# Fitting a nanobody to a GPP34 family phosphoprotein

The surface this nanobody covers is built from helices and neighboring loops, rich in alanine and proline, with aromatic side chains among them and some polar and charged groups. It belongs to a GPP34 family phosphoprotein from Streptomyces, and the sequence may represent just one domain.

Target: MTTPAQFYALCAAAHGSFPPPRRETETGRGLAGAMLLQGALAGRMDLSGDRVRPTGRGRNGDPVLDAFLAYIEASARDRAPSNWVERLGPAALAAPRPGLCPGGGQSPGGRAGIRPSEALRRVRRSVEDPDRSAPHAVAAGALIAASGLHDLCWPGLTRDEASRRTLRAVAALGPAGLPAARAATAVSHSLSGSAGALAFPG

Starting nanobody: EVQLVESGGGLVQPGGSLTLSCAASGFISDFTLMAWYRQAPGKKRELVAGIFRNGLTLYMDSVKGRFTISRDNAKNSVYLQMNSLRAEDTAVYYCAALNNDYGPYEYWGQGTLVTVSS

Every structure and binding effect here is computed, not measured. Residues are numbered sequentially along each chain, without an antibody numbering scheme.

At the start, the binder's CDR2 loop lies over target F68, P90, A91, A94 and A95, while CDR3 meets D62 to V64, P96, R97, S107 and P108. In the framework, binder L47 rests on target Y71, and binder D61 makes polar contacts with target S75, A76 and R87. Each step edits the incumbent, the best design so far.

## Step 1: F52E + N99M

Binder F52, in CDR2, sits against target F68, A91, A94 and A95. Binder N99, in CDR3, grazes target P63, V64 and P96. Does F52E + N99M hurt binding?

Result: Yes, predicted binding suffers badly, and the incumbent stays. The variant has no reliable placement on the target. Putting a charge into a nonpolar patch is the likely cause, though the edits are not tested separately.

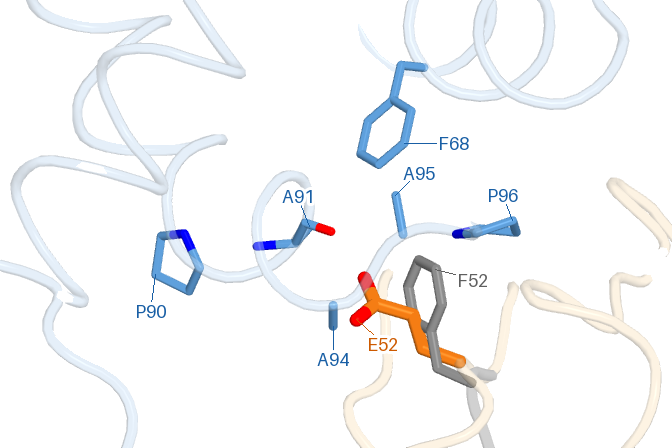
F52E laid onto the earlier pose, with the old side chain gray, the new one orange, and target residues including F68, A91, A94 and A95 blue. Here and below, any dashes link polar atoms that lie close in one sampled model; the text goes by what most predictions agree on, which may be fewer bonds.

## Step 2: L98W

Binder L98, in CDR3, rests on target P63. Is L98W harmful or helpful to the complex?

Result: Harmful, by a wide predicted margin, so L98 stays. No convincing complex forms. Tryptophan is hydrophobic too, but it may be too bulky for the space beside the proline.

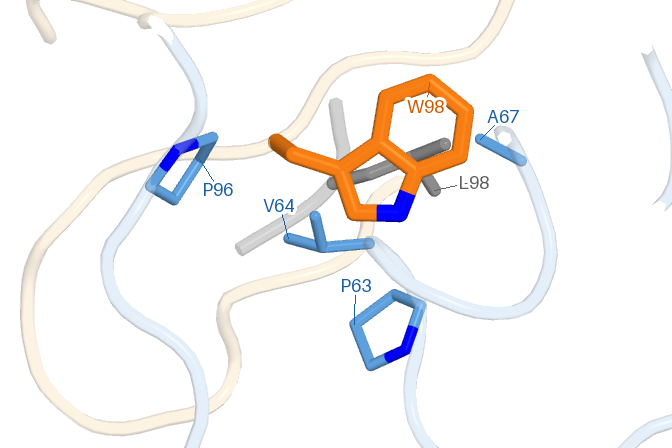
L98W beside target P63, V64, A67 and P96.

## Step 3: N100M

Binder N100, in CDR3, hydrogen-bonds to target D62 and lies against D62 and V64. Before N100M goes on an order sheet, does it hurt binding?

Result: Yes, modelled binding falls sharply, and the edit is dropped. The binder's position becomes uncertain. Methionine lacks asparagine's compact, hydrogen-bonding amide, which may help seat this loop.

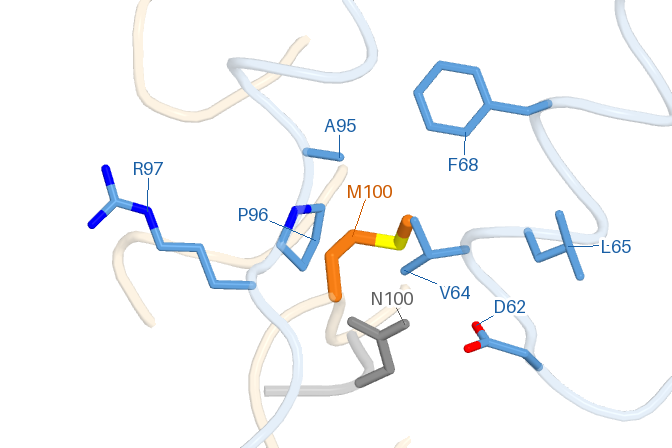
N100M laid onto the earlier pose, near target D62, V64 and P96.

## Step 4: L98W + Y102L

In CDR3, binder L98 contacts target P63, and binder Y102 leans on target S107 and P108. Can L98W + Y102L be regarded as beneficial?

Result: No, it is predicted to be strongly detrimental, and the incumbent holds. No dependable pose emerges. L98W does that much alone, so this step says little about Y102L.

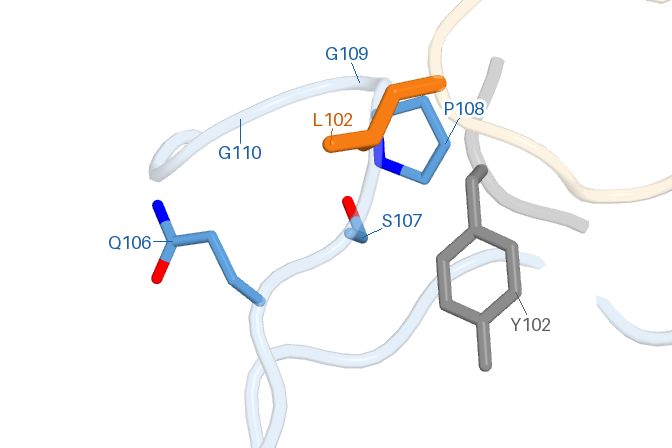
Y102L laid onto the earlier pose, beside target Q106 through G110.

## Step 5: L58M + Y105R

Binder L58, in CDR2, touches target F68 and A91, while binder Y105, in CDR3, only brushes target P63. Does L58M + Y105R hurt binding?

Result: No, it helps predicted binding, and this variant becomes the incumbent. M58 lies against target A67 and Y71, and R105 still only brushes P63. The gain comes despite binder D101 losing its hydrogen bond to the backbone of target R97. Flexible methionine may fit this helix better than branched leucine, but either edit could be responsible.

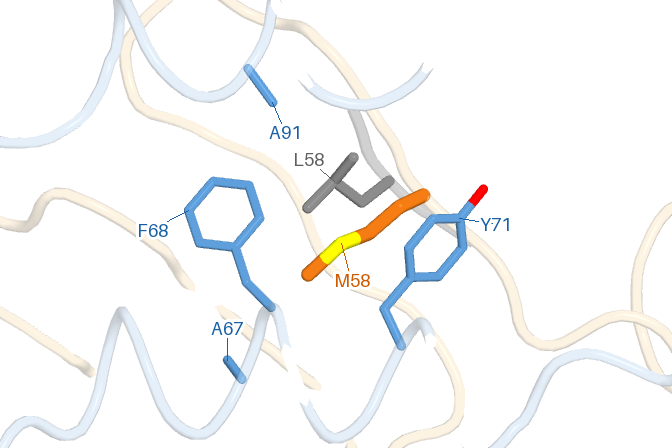
L58M among target A67, F68, Y71 and A91.

## Step 6: N100Y

In the new incumbent, binder N100 sits against target V64. Is N100Y harmful or helpful to the complex?

Result: Harmful, severely so in the prediction, and N100 is kept. The binder cannot be placed with confidence. Tyrosine can hydrogen-bond, yet it fails as methionine does, suggesting that size or loop geometry matters here.

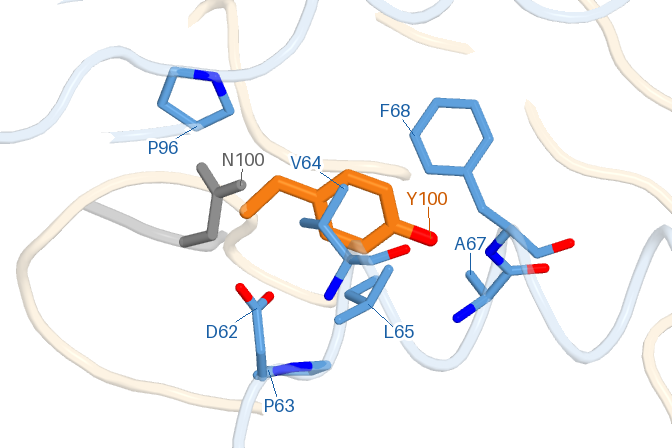
N100Y laid onto the earlier pose, near target D62, V64 and F68.

## Step 7: T32Y + R105E

Binder T32, in CDR1, contacts target V64 and A95, and binder R105 skims target P63. Before ordering T32Y + R105E, should we expect it to hurt binding?

Result: Yes, computed binding suffers, and neither edit is kept. Y32 spreads across target V64, F68, A94, A95 and P96 and hydrogen-bonds to the backbone of A91, while E105 hardly reaches P63. Binder N100 regains its hydrogen bond to target D62, and binder P104 picks up target G61.

These added contacts do not explain the decline. The bulky ring or the charge reversal could each carry a cost.

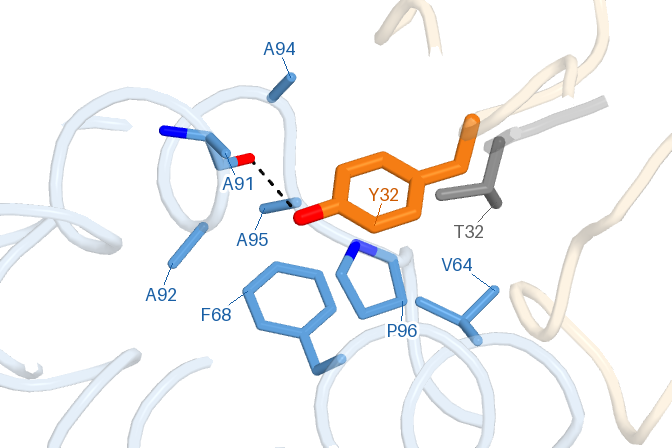
T32Y among target V64, F68, A91, A94, A95 and P96.

## Step 8: N99W + N100F

Binder N99 makes glancing contact with target P63 and V64, and its neighbor N100 rests on V64. Can N99W + N100F be regarded as beneficial?

Result: No, the prediction is much worse, and the incumbent stands. There is no trustworthy bound arrangement. Adjacent large rings may be more than this stretch of CDR3 can accommodate, though their separate effects are unknown.

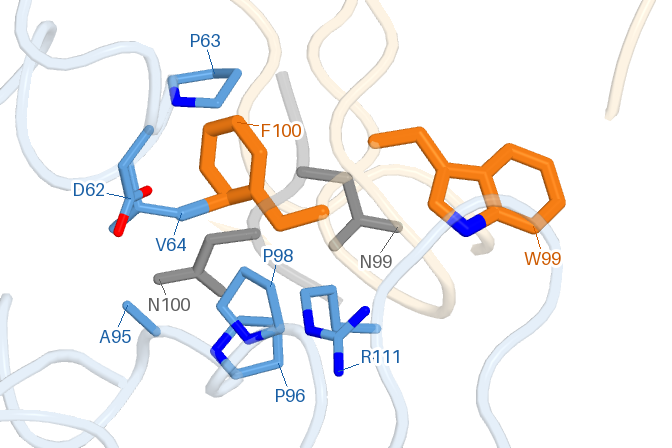
N99W and N100F near target D62, P63, V64, P96 and P98.

## Step 9: F31W

Binder F31, in CDR1, has no lasting contact with the target. Does F31W hurt binding?

Result: No, it greatly helps predicted binding and joins the incumbent. W31 lies along target A94, A95, P96 and R97. Binder L33 now reaches target P96, and the backbone of binder N100 hydrogen-bonds to that of target G99. Binder T32 gives up target V64 and A95, and binder R53 no longer sits close to the similarly charged target R97.

The larger indole ring probably reaches a surface that phenylalanine cannot hold, where small alanines and a proline let a flat ring come close. The neighboring adjustments may add to the benefit.

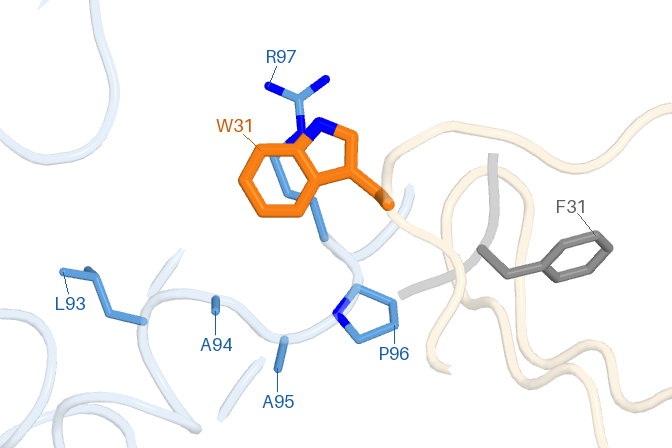
F31W beside target L93 through R97, with the old binder laid onto the new pose.

## Step 10: F52D + N100S

Binder F52 still covers target F68, A91, A94 and A95. Binder N100 now touches target P98 alongside its backbone bond to G99. Is F52D + N100S harmful or helpful?

Result: Harmful, with a large predicted loss, so both edits are discarded. The variant finds no clear docking position. As in step 1, an acid probably suits the nonpolar patch poorly, although serine may also unsettle CDR3.

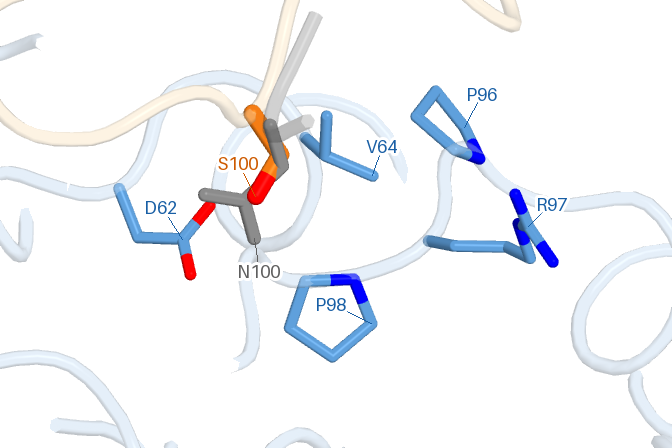
N100S laid onto the earlier pose, near target D62, V64 and P98.

## Step 11: R53N + N100D

Binder R53, in CDR2, just grazes target A94, while binder N100 meets target P98 and G99. Before R53N + N100D is ordered, does it hurt binding?

Result: Yes, expected binding drops steeply, and the incumbent is unchanged. The complex has no well-defined pose. Aspartate is about the size of asparagine, so bulk is an unlikely cause. Its charge may be unwelcome near target D62, or losing the binder's arginine may matter.

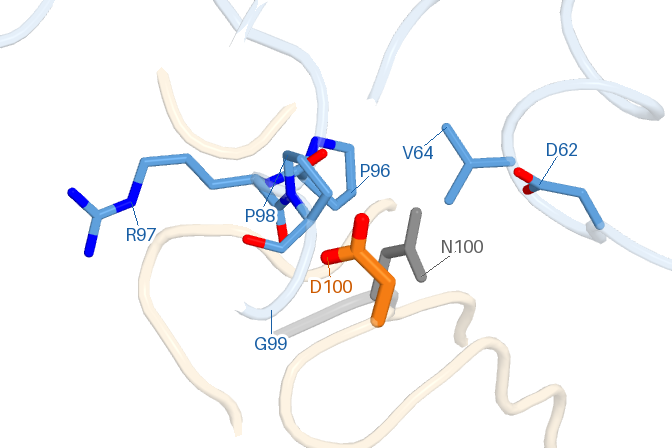
N100D laid onto the earlier pose, near target D62, P98 and G99.

## Step 12: W31M

Binder W31 covers target A94 through R97. Can W31M be regarded as beneficial for engaging the target?

Result: No, it is highly detrimental in the model, and W31 stays. M31 keeps no consistent hold on the target, and the pose shifts. Binder T32 returns to target V64 and A95, but binder L33, N100 and P104 lose their links to target P96, G99 and P63, respectively. With phenylalanine and methionine both falling short, the site appears to need a broad ring as well as hydrophobicity.

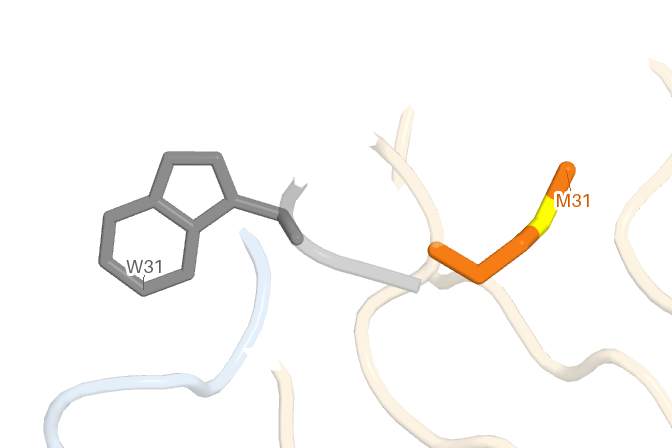
W31M with the old binder laid onto the new pose and no target residue within drawing range.

## Step 13: E106Y

Binder E106, in CDR3, lies against target P63. Does E106Y hurt binding?

Result: Yes, it is predicted to hurt a great deal, and E106 remains. Y106 keeps the P63 contact and adds a hydrogen bond to target D66. However, binder L33 leaves target P96, and binder N100 loses its backbone bond to target G99. The local gain seems to come at the expense of the wider fit.

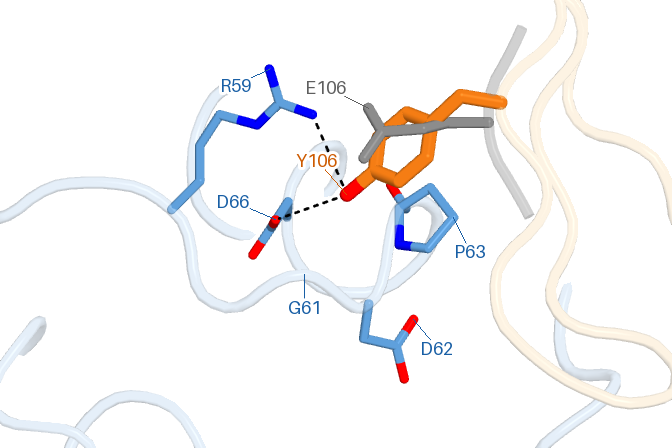
E106Y beside target D62, P63 and D66.

## Step 14: T32W

Binder T32, next to W31, now only skims target P96. Is T32W harmful or helpful to the complex?

Result: Harmful, with far weaker predicted binding, so T32 is retained. W32 contacts target V64, A67, F68, A94, A95 and P96 and hydrogen-bonds to the backbones of A91 and A94. The pose shifts, bringing binder P104 onto target P96, while binder W31 loses target A95, P96 and R97.

The tryptophans appear to compete for one surface. Step 7 hints that a large ring here may be costly even without W31.

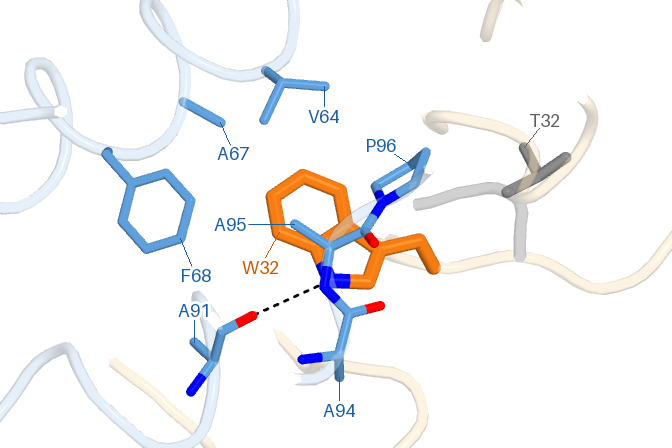
T32W among target V64, F68, A91, A94, A95 and P96.

## Step 15: N54F + N100I

Binder N54, in CDR2, lightly touches target A94, and binder N100 adjoins target P98 and G99. Before N54F + N100I goes on the order sheet, does it hurt binding?

Result: Yes, modelled binding suffers heavily, and the incumbent stays. No credible pose is found. Branched isoleucine may distort CDR3, but N54F could share the blame.

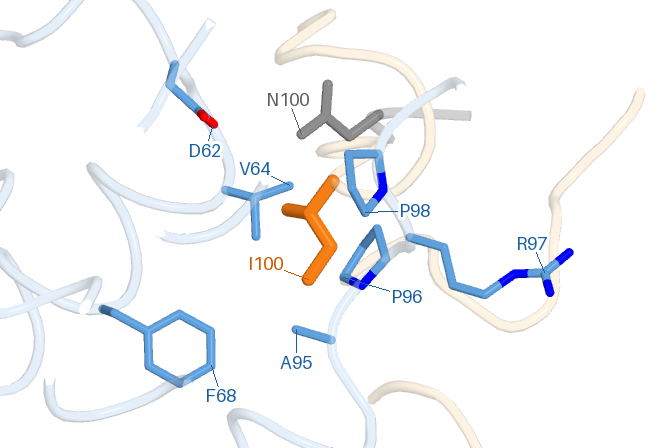
N100I laid onto the earlier pose, near target D62, V64, P96 and P98.

## What this target wants from a binder

The best design carries F31W + L58M + Y105R. It is predicted to bind far better than the start, with a confidently modelled interface.

Final nanobody: EVQLVESGGGLVQPGGSLTLSCAASGFISDWTLMAWYRQAPGKKRELVAGIFRNGLTMYMDSVKGRFTISRDNAKNSVYLQMNSLRAEDTAVYYCAALNNDYGPREYWGQGTLVTVSS

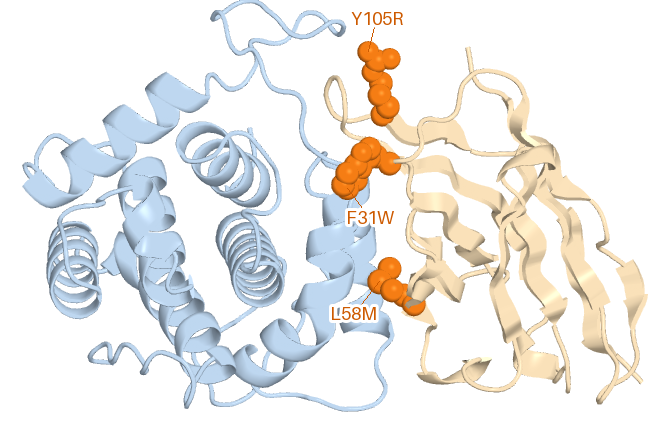
The whole final complex, with the target pale blue, the binder pale orange, and side chains that differ from the start as orange spheres.

The predictions favor tryptophan at binder position 31, lying across target A94 to R97. This is the clearest lesson, supported by single edits that both add and remove it. They also favor a small neighbor at 32, such as threonine.

In CDR2, they favor nonpolar side chains: F52 over target F68 and the nearby alanines, and M58 on target Y71. Both conclusions rest on paired edits, and M58 shares its credit with R105. Binder L33, L47, L56, D61 and P104 also contact the target, but are never varied.

In CDR3, they favor L98 and E106 against target P63, and asparagine at 100 beside target P98 and G99. Every variant replacing N100 fares far worse, though only methionine and tyrosine are tried alone.

The predictions argue against acids at binder position 52 and large rings at 32, 98, 100 and 106. Extra contacts at one residue are a poor bargain when they pull its neighbors off the target's A94 to G99 stretch.